A protein surface that mixes charged groups with exposed hydrocarbon poses a double problem: a binder has to cover the nonpolar parts without leaving buried charges short of partners. The surface here belonged to a probable phosphoglycerate mutase from Nocardioidaceae, and the binder was a nanobody. All structures and outcomes were computed predictions, and none was measured.

Target sequence: MPGMPVRHLYLARHAEPGDDGRLTERGVQQAELLGRRLSKVPFGSVQHGPLPRATETAQLVARQLGSQVPVVELEAAGDYVPHVPSPDEVDPEHRAGVMAFLADVSSAEAAQGAELAAEAIRLLTGPEQGDGDSHHLVVTHAFTVGWLVRHACGAPPWRWLGLDNGHAALTVLRYSTDRPPTMVVFNDMSHLPDELRLTGHTW

Starting nanobody: QLQLVESGGGLVQAGGSLRLSCTASGSSRAMGWFRQGPGKEREFVAVINVATGKAYYVDSVKGRFTISRDNAKNTLYLQMNSLKSEDTAVYYCAARVSPGDEREYYWGKGTRVTVSS

Here is the predicted structure of the unmutated complex.
């Protein structure tokens, strides 16, 4: 009998890139190990951001999945600043540092990022409409993972900052109608040996 | 690969002034100054948005330090007035070239500032 429809959202940060934006040899290893970890999940889709590092990670992971899982590019899974806070939003003791971190973001980039951030929420989160469970993999970037986790947890919008996560790390969110969004795991690297962990510090 | 070269450090008496410079080999989105005092972690001092010229400062230097940039020379400045002993540090020029999740600051080698009493 079908149960309460549950969306299982698997978020992966892309694997380690080199200077050319393509995966390093270590990044390929990270992506392959992530794919092995996920090989038994019945994904209905694999979506990924448009940049080469996310595309290549998604392709390597998809090779480990059974049969013909669709692999689809999604701009909202890309690499953008999801929210630029006004100074008043930020706790006074962190205000200077946060505003400095975001000082290079133009108003046009902030507007585009906010639009993509809202689209990511619309497309990727919330309870599933159909019968039974769904499983979706999104290969994305650290800022987008932080934004979606921030949203699921109901934290103030600026707190997407501080949700750092490593290359090829896994985050799992669960959505249903009968409870608030659930963070099942965040920044999990248990599929990686120690020497491949904790790369890609963003904050 | 962006290169950053600082200059202008030295010994200065408390209450004095000093001007730091940093020449960048290429374009960036933001440029700034960080400092590391003896036995302390590196801390943010000031940053300027390259396109708009808007600047941000840590509270402890507001009113005393001014960050500016010469677009033609691709050179960043830090004018430091009313210097105090706690301003003693190695000052690092920093630049950000990408807004995304893979680019941190590029760093210069640093220039030493010593404020004597």
């Amino acid at each position: 009998m079908p149960g309460m429809p549950v969306r299982h959202l698997y978020l992966a940060r892309h694997a380690e890139p080199g200077d050319d934006g393509r995966l390093t040899e270590r990044g390929v290893q990270q992506a392959e190990l992530l794919g092995r970890r996920l090989s038994k999940v019945p994904f209905g889709s694999v979506q990924h951001g448009p940049l080469p590092r996310a595309t290549e990670t998604a392709q390597l992971v998809a090779r480990q999945l059974g049969s013909q899982v669709p692999v689809v590019e999604l701009e909202a899974a890309g690499d953008y600043v999801p929210h630029v806070p006004s100074p008043d939003e930020v706790d006074p003791e962190h205000r200077a540092g946060v505003m400095a971190f975001l000082a290079d973001v133009s108003s046009a980039e902030a507007a585009q990022g906010a639009e993509l951030a809202a689209e990511a929420i619309r497309l990727l989160t919330g309870p599933e409409q159909g019968d039974g469970d769904s499983h979706h993999l999104v290969v994305t970037h650290a800022f987008t993972v932080g934004w979606l986790v921030r949203h699921a947890c109901g934290a103030p919008p600026w707190r997407w900052l501080g949700l750092d996560n490593g290359h090829a790390a896994l985050t799992v969110l669960r959505y249903s109608t009968d409870r608030p969004p659930t963070m099942v795991v965040f920044n999990d690297m248990s599929h990686l040996p120690d020497e491949l962990r904790l790369t890609g510090h963003t904050w | 690969q962006l290169q950053l070269v600082e200059s202008g450090g030295g010994l200065v008496q408390a209450g004095g002034s000093l001007r730091l410079s940093c020449t960048a080999s290429g374009s960036s989105r933001a440029m700034g100054w960080f400092r590391q005092g003896p036995g302390k972690e590196r801390e943010f001092v000031a940053v300027i948005n390259v396109a708009t010229g808007k600047a941000y400062y840590v509270d402890s230097v507001k009113g005393r330090f001014t960050i500016s940039r010469d677009n033609a020379k691709n050179t960043l400045y830090l004018q430091m007035n009313s210097l105090k002993s706690e301003d003693t540090a190695v000052y690092y020029c920093a630049a950000r070239v990408s807004p995304g999740d893979e680019r941190e600051y590029y760093w210069g080698k640093g220039t030493r500032v010593t404020v004597s009493s």

Residues are numbered sequentially along each chain, not by an antibody scheme, and every edit was made in the binder.

Trial 1 made the edit Ala30→Leu in the starting design, which had no reliable placement on the target and thus no contacts to describe. Predicted affinity increased greatly, and the variant became the best design so far. Leu30 lay against target Ala103 and Asp104. Its extra nonpolar surface may have helped settle an otherwise poorly anchored binder.

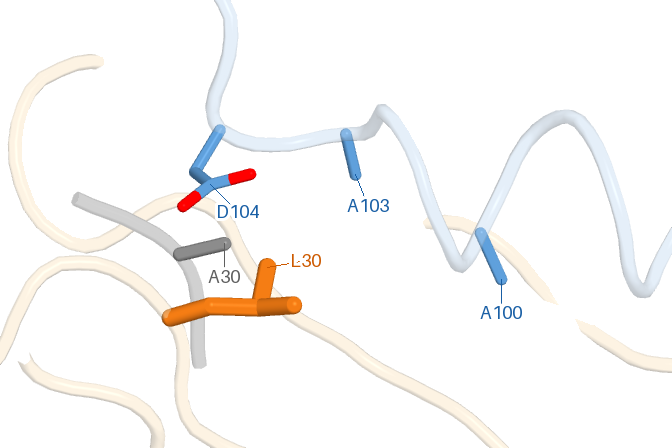
Ala30→Leu, with the old side chain in gray, the new one in orange, and target Ala100, Ala103 and Asp104 in blue. These views use one predicted model apiece and draw its polar contacts as dashes; the description keeps to bonds found in a majority of the models.

Trial 2 combined Ser98→Asn + Pro99→Lys + Asp101→Tyr. Ser98 had grazed target Asp104, and Pro99 target Val81 and Phe143. Asp101 had been much busier, with salt bridges to target Arg13 and Arg53 and hydrogen bonds to target His14 and His141, among other contacts. The calculation strongly disfavored the set. Asn98 and Lys99 found no lasting partners, while Tyr101 rested only on target Phe143. Removing a carboxylate from a basic pocket was a likely cost, though the other edits could have contributed.

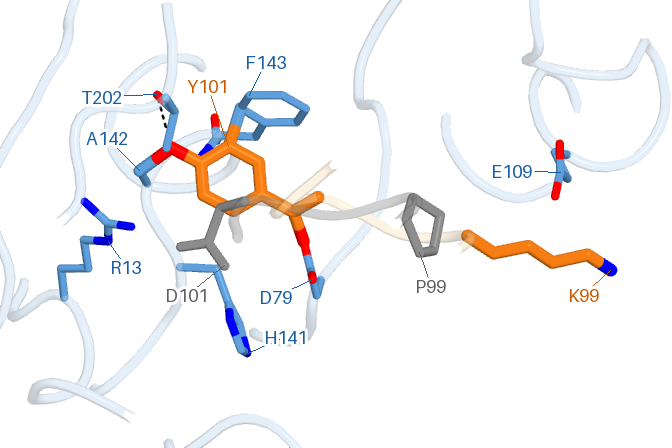
Asp101→Tyr and Pro99→Lys, with target residues including Arg13, Asp79, His141 and Phe143.

In trial 3 the edits were Leu30→Ala + Arg96→Lys + Asp101→Glu. Leu30 had contacted target Ala103 and Asp104, Arg96 had bonded to the backbone of target Phe101 and paired with target Asp104, and Asp101 had occupied the basic pocket. The result was a far poorer predicted binder. Ala30 and Lys96 kept their predecessors' partners. Glu101 still paired with target Arg13 but lost the bridge to target Arg53 and the hydrogen bond to target His141, and the binder's Glu102 lost its packing. The longer acid may have fitted badly despite its matching charge, but it was not tested alone.

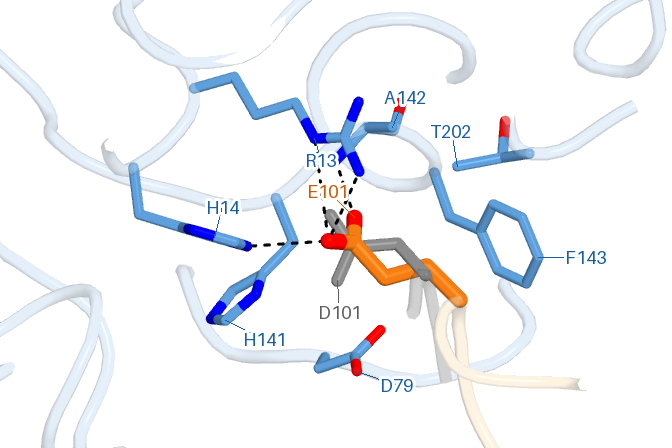
Asp101→Glu, with target residues including Arg13, His14, Asp79 and His141.

Trial 4 introduced Gly100→Arg where glycine had only skimmed target Asp79 and Phe143. Predicted affinity was essentially unchanged, and the edit was not kept. Arg100 hydrogen-bonded through its backbone to target Arg53, while the hydrogen bond to target His14 passed from the binder's Asp101 to Glu102. The position apparently had room for a large side chain, but the new charge found no steady partner.

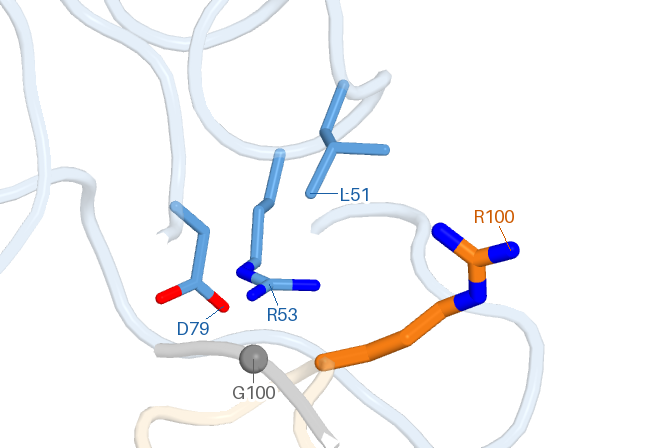
Gly100→Arg near target Leu51, Arg53 and Asp79, with the old binder superimposed on the new pose.

Trial 5 tested Asp101→Ala + Glu102→Trp + Glu104→Leu. Alongside Asp101 in the basic pocket, Glu102 had formed a salt bridge with target Arg13 and a hydrogen bond with target His167. Glu104 had scarcely reached target Gly200 and His201. Together the edits were predicted to diminish binding. The nanobody shifted, leaving Ala101 against target Phe143, Trp102 against target Asp79 and Leu104 without a regular contact. Nonpolar packing probably could not replace the lost charge pairs.

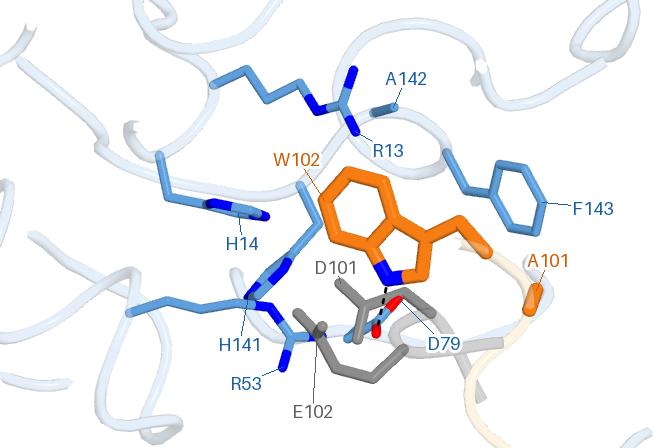
Asp101→Ala and Glu102→Trp near target Arg13, His14, Arg53, Asp79 and Phe143, with the old binder overlaid on the new pose.

Trial 6, Ser98→Gly, removed the side chain from a residue in slight contact with target Asp104. The edit was predicted to be harmless but no help, so serine stayed. Glycine made the same marginal contact, suggesting that the hydroxyl had contributed little.

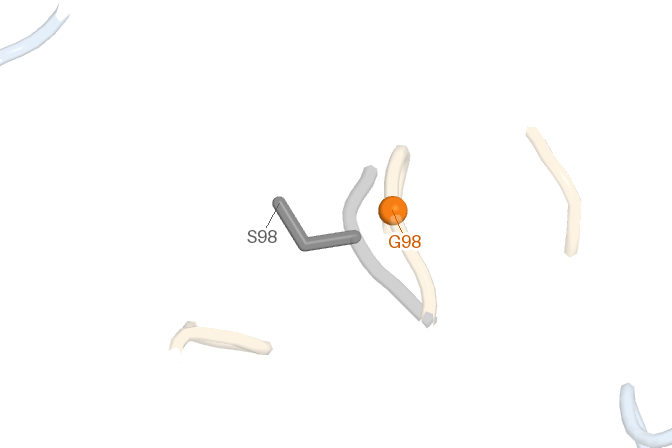
Ser98→Gly, with no target residue near enough to be drawn.

Trial 7 paired Leu30→Thr + Arg96→His. Both old residues had held one target loop, Leu30 at Ala103 and Asp104, and Arg96 at Asp104 and the Phe101 backbone. Predicted affinity decreased sharply, and the binder could no longer be placed with confidence. Histidine is shorter than arginine and mostly neutral, so a lost salt bridge was plausible, although its effect could not be separated from that of threonine.

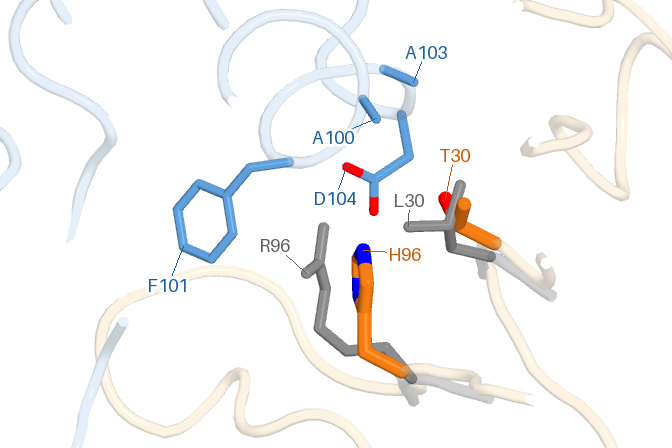
Arg96→His and Leu30→Thr, with target Ala100, Phe101, Ala103 and Asp104.

Trial 8 made the edit Arg103→Tyr. The arginine had lain against target Phe101 and Phe143 and formed a salt bridge with target Asp104. The calculation neither favored nor disfavored tyrosine, and arginine was retained. Tyr103 kept both phenylalanine contacts and hydrogen-bonded to the backbone of target Thr202, which may have offset the missing bridge.

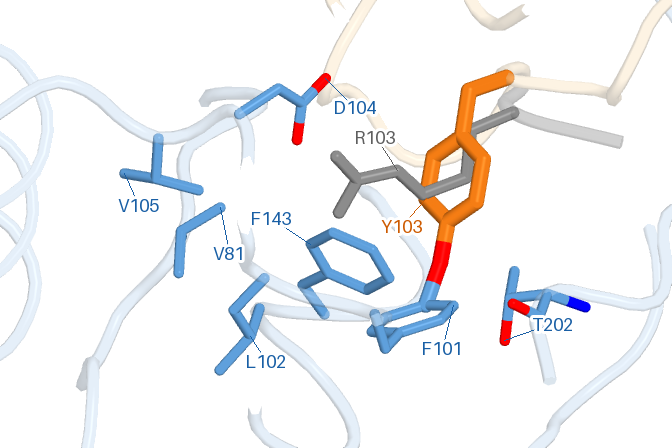
Arg103→Tyr, with target residues including Phe101, Asp104, Phe143 and Thr202.

Trial 9 brought Asn49→Ser + Glu104→Pro. Asn49 had hydrogen-bonded to the backbone of target Ala103, and Glu104 had sat at the fringe, by target Gly200 and His201. The variant was about as good a predicted binder as the best design so far and did not replace it. Ser49 merely brushed target Ala103, and Pro104 had no stable contact. Neither the hydrogen bond nor the peripheral acid seemed essential.

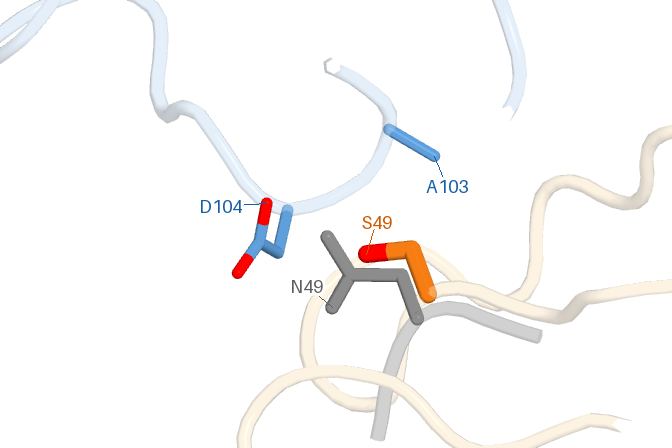
Asn49→Ser beside target Ala103 and Asp104.

In trial 10, Pro99→Val + Gly100→Leu replaced two residues with only glancing contacts, proline to target Val81 and Phe143 and glycine to target Asp79 and Phe143. The pair was predicted to boost binding and joined Leu30 in the best design so far. Val99 nestled against target Phe101 and Phe143 and made a backbone hydrogen bond to target Asp104, while Leu100 covered target Asp79, Tyr80 and Phe143. Aliphatic side chains suit such an aromatic patch, and valine has the backbone NH that proline lacks. These gains apparently outweighed the loss of the binder's Arg29 bridge to target Asp104 and of its Asp101 hydrogen bonds to target Arg13 and His14. The credit belonged to the pair jointly.

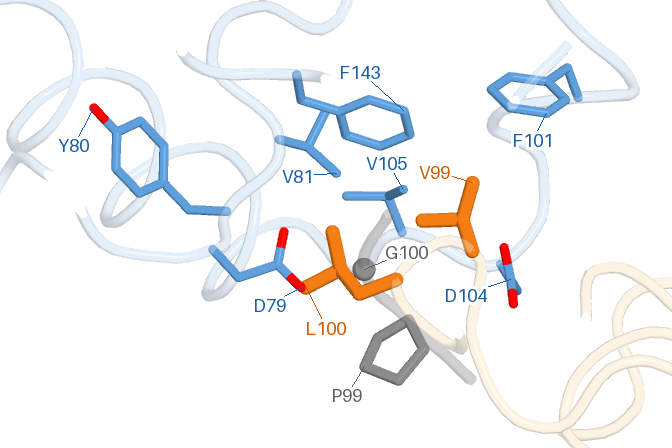
Pro99→Val and Gly100→Leu, with target residues including Asp79, Tyr80, Phe101, Asp104 and Phe143.

Trial 11 applied Arg96→Ile + Ser98→Asn. Arg96 had still engaged target Asp104 and the backbone of target Phe101, whereas Ser98 had hardly met target Asp104. This combination was predicted to be very harmful, and no dependable binding geometry emerged. An isoleucine side chain can supply neither a charge nor a hydrogen bond, which made it the likelier cause.

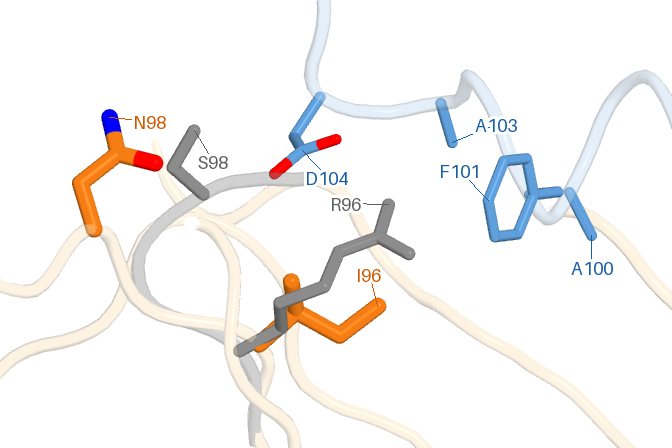
Arg96→Ile and Ser98→Asn near target Ala100, Phe101, Ala103 and Asp104, with the variant superimposed on the earlier design's pose.

Trial 12 shortened three side chains through Leu30→Ala + Asn49→Ser + Glu104→Gly. Leu30 had leaned on target Ala103 and Asp104, Asn49 had bonded to the backbone of target Ala103, and Glu104 had skirted target His201, Thr202 and Trp203. Predicted affinity increased, and all three edits were carried forward. Ala30 now only grazed target Asp104, Ser49 did the same at target Ala103, and Gly104 had no consistent partner. The contacts did not explain the gain. Leucine at position 30, so helpful at first, was evidently dispensable in this setting, perhaps because Val99 and Leu100 now helped anchor the binder.

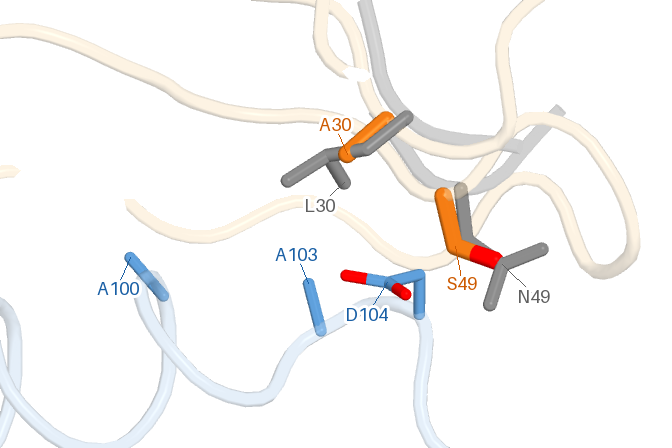
Leu30→Ala and Asn49→Ser, with target Ala100, Ala103 and Asp104.

Trial 13 installed two aromatic rings, Arg29→Tyr + Ser98→Phe. Arg29 had lain along target Asp104, hydrogen-bonded to its backbone and paired with target Glu109. Ser98 had remained at the edge of target Asp104. The variant was a much poorer predicted binder, with no trustworthy placement on the target. Either the lost charge pair or crowding by the bulky Phe98 could have been responsible.

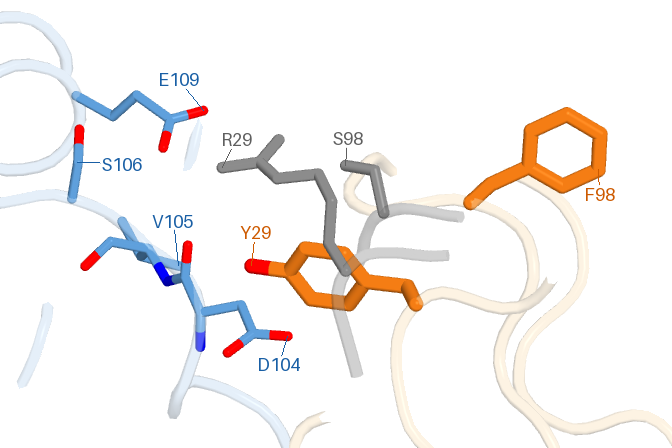
Arg29→Tyr and Ser98→Phe, with target Asp104, Val105, Ser106 and Glu109.

Trial 14 tested Arg29→Ile + Arg103→Asn. Arg29 had held target Asp104 and Glu109, while Arg103 by this stage had only a faint contact with target Asp19. The edits were heavily disfavored by the calculation. In a shifted pose, Ile29 still touched target Asp104 but made neither of arginine's polar bonds, and Asn103 just reached target His201. The binder's Ser49 gained a hydrogen bond to target Asp104, but Arg96 and Val99 lost their bonds to it. Removing two positive charges may have unsettled the network around this acidic loop.

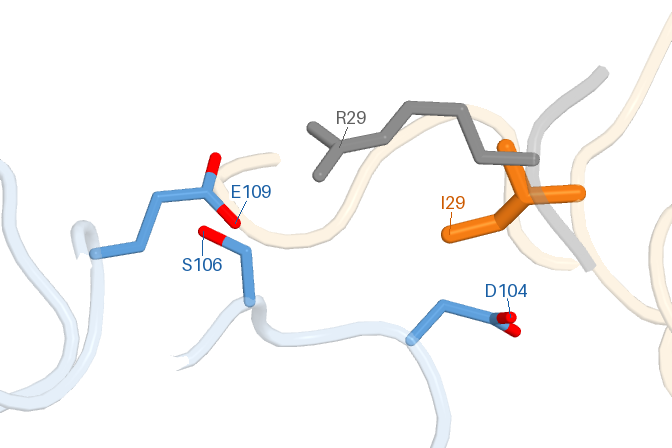
Arg29→Ile, with target Asp104, Ser106 and Glu109.

Trial 15 made Ser98→Asn alone, at the serine bordering target Asp104. Predicted affinity hardly moved, and the edit was not adopted. Asn98 touched the same aspartate just as lightly. This suggested that the losses in trials 2 and 11 had come mainly from the edits accompanying it, although those trials used earlier designs.

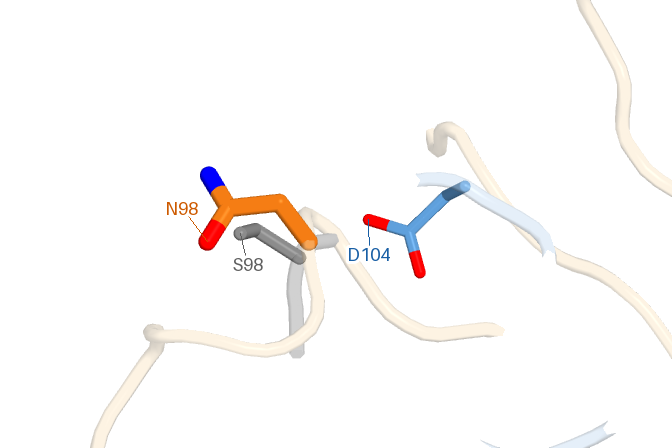
Ser98→Asn beside target Asp104.

Trial 16, Ser49→Leu, enlarged a residue that had made only passing contact with target Ala103. The edit was predicted to be harmful. Leu49 pressed against target Ala103 and Asp104, and the binder's Glu102 even gained a salt bridge to target Arg53, so the contacts alone did not account for the result. One possibility was that leucine screened the aspartate from water without offering it a polar partner.

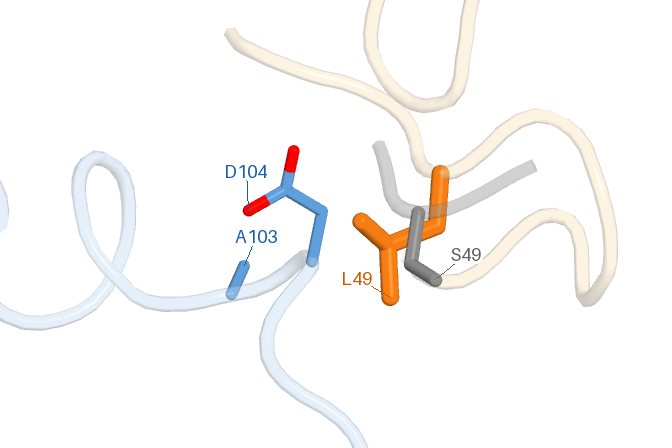
Ser49→Leu, with target Ala103 and Asp104.

Trial 17 joined Ser98→Gly + Arg103→Leu, at residues that had lightly touched target Asp104 and Asp19, respectively. The pair was predicted to diminish binding severely, and the modelled complex had no convincing arrangement. Since Gly98 had been tolerated in trial 6, suspicion fell on Leu103 or on the combination. The sparse contacts of Arg103 offered no explanation, though it might have supported the shape of its own loop.

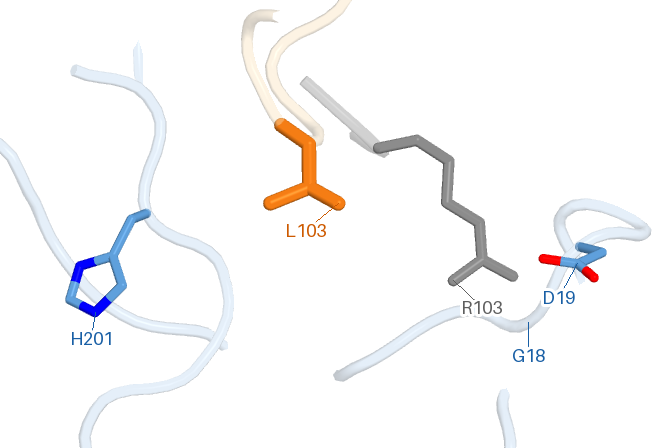
Arg103→Leu, with target Gly18, Asp19 and His201.

Trial 18 combined Tyr56→His + Arg103→Ser. Tyr56 had spread across target Met99, Ala100 and Ala103, and Arg103 had been just within reach of target Asp19. A large decrease in predicted affinity followed. His56 retained only a slight contact with target Ala103, and Ser103 brushed target His201 and Thr202. The smaller, more polar ring probably covered the nonpolar patch less well, but the loss of Arg103 might have mattered too.

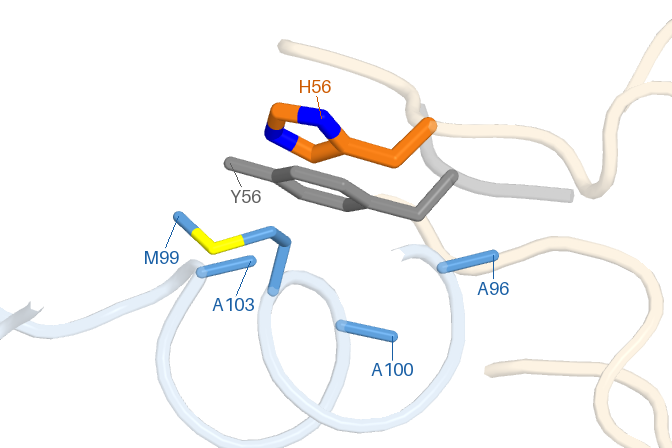
Tyr56→His, with target Ala96, Met99, Ala100 and Ala103.

The best design overall was that of trial 12, a far better predicted binder than the start, with a confidently modelled interface. Because position 30 had returned to alanine, its net edits were Asn49→Ser + Pro99→Val + Gly100→Leu + Glu104→Gly.

Final nanobody: QLQLVESGGGLVQAGGSLRLSCTASGSSRAMGWFRQGPGKEREFVAVISVATGKAYYVDSVKGRFTISRDNAKNTLYLQMNSLKSEDTAVYYCAARVSVLDERGYYWGKGTRVTVSS

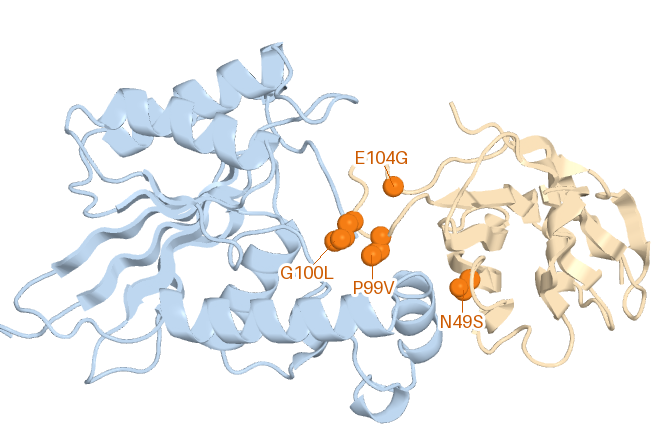
The whole final complex, with the target in pale blue, the binder in pale orange and the side chains that differ from the start as orange spheres.

The predictions favored a binder that covered two nonpolar patches and paired the charges beside them. Aliphatic Val99 and Leu100 covered the patch formed by target Tyr80, Val81, Phe101 and Phe143. The binder's Phe44, Val47 and Tyr56 supplied aromatic and aliphatic surface for the target stretch from Ala96 to Ala103. Long, positive Arg29 and Arg96 paired with target Glu109 and Asp104, respectively, and also bonded to the target backbone, while the acidic Glu102 engaged target Arg13, His14 and His167.

The calculation also favored keeping the binder's Asp101 and Arg103, although neither was among the firm contacts of the final model. Every combination that replaced either was disfavored, and the one tolerated exchange was tyrosine at position 103 in an earlier design. Binder position 98 accepted serine, glycine or asparagine, and the value of leucine at position 30 appeared to depend on the rest of the interface. By these predictions, the things to avoid were a bulky nonpolar residue such as leucine at binder position 49 and, on the less direct evidence of combined edits, giving up the arginines at 29 and 96, the acids at 101 and 102, or the tyrosine at 56.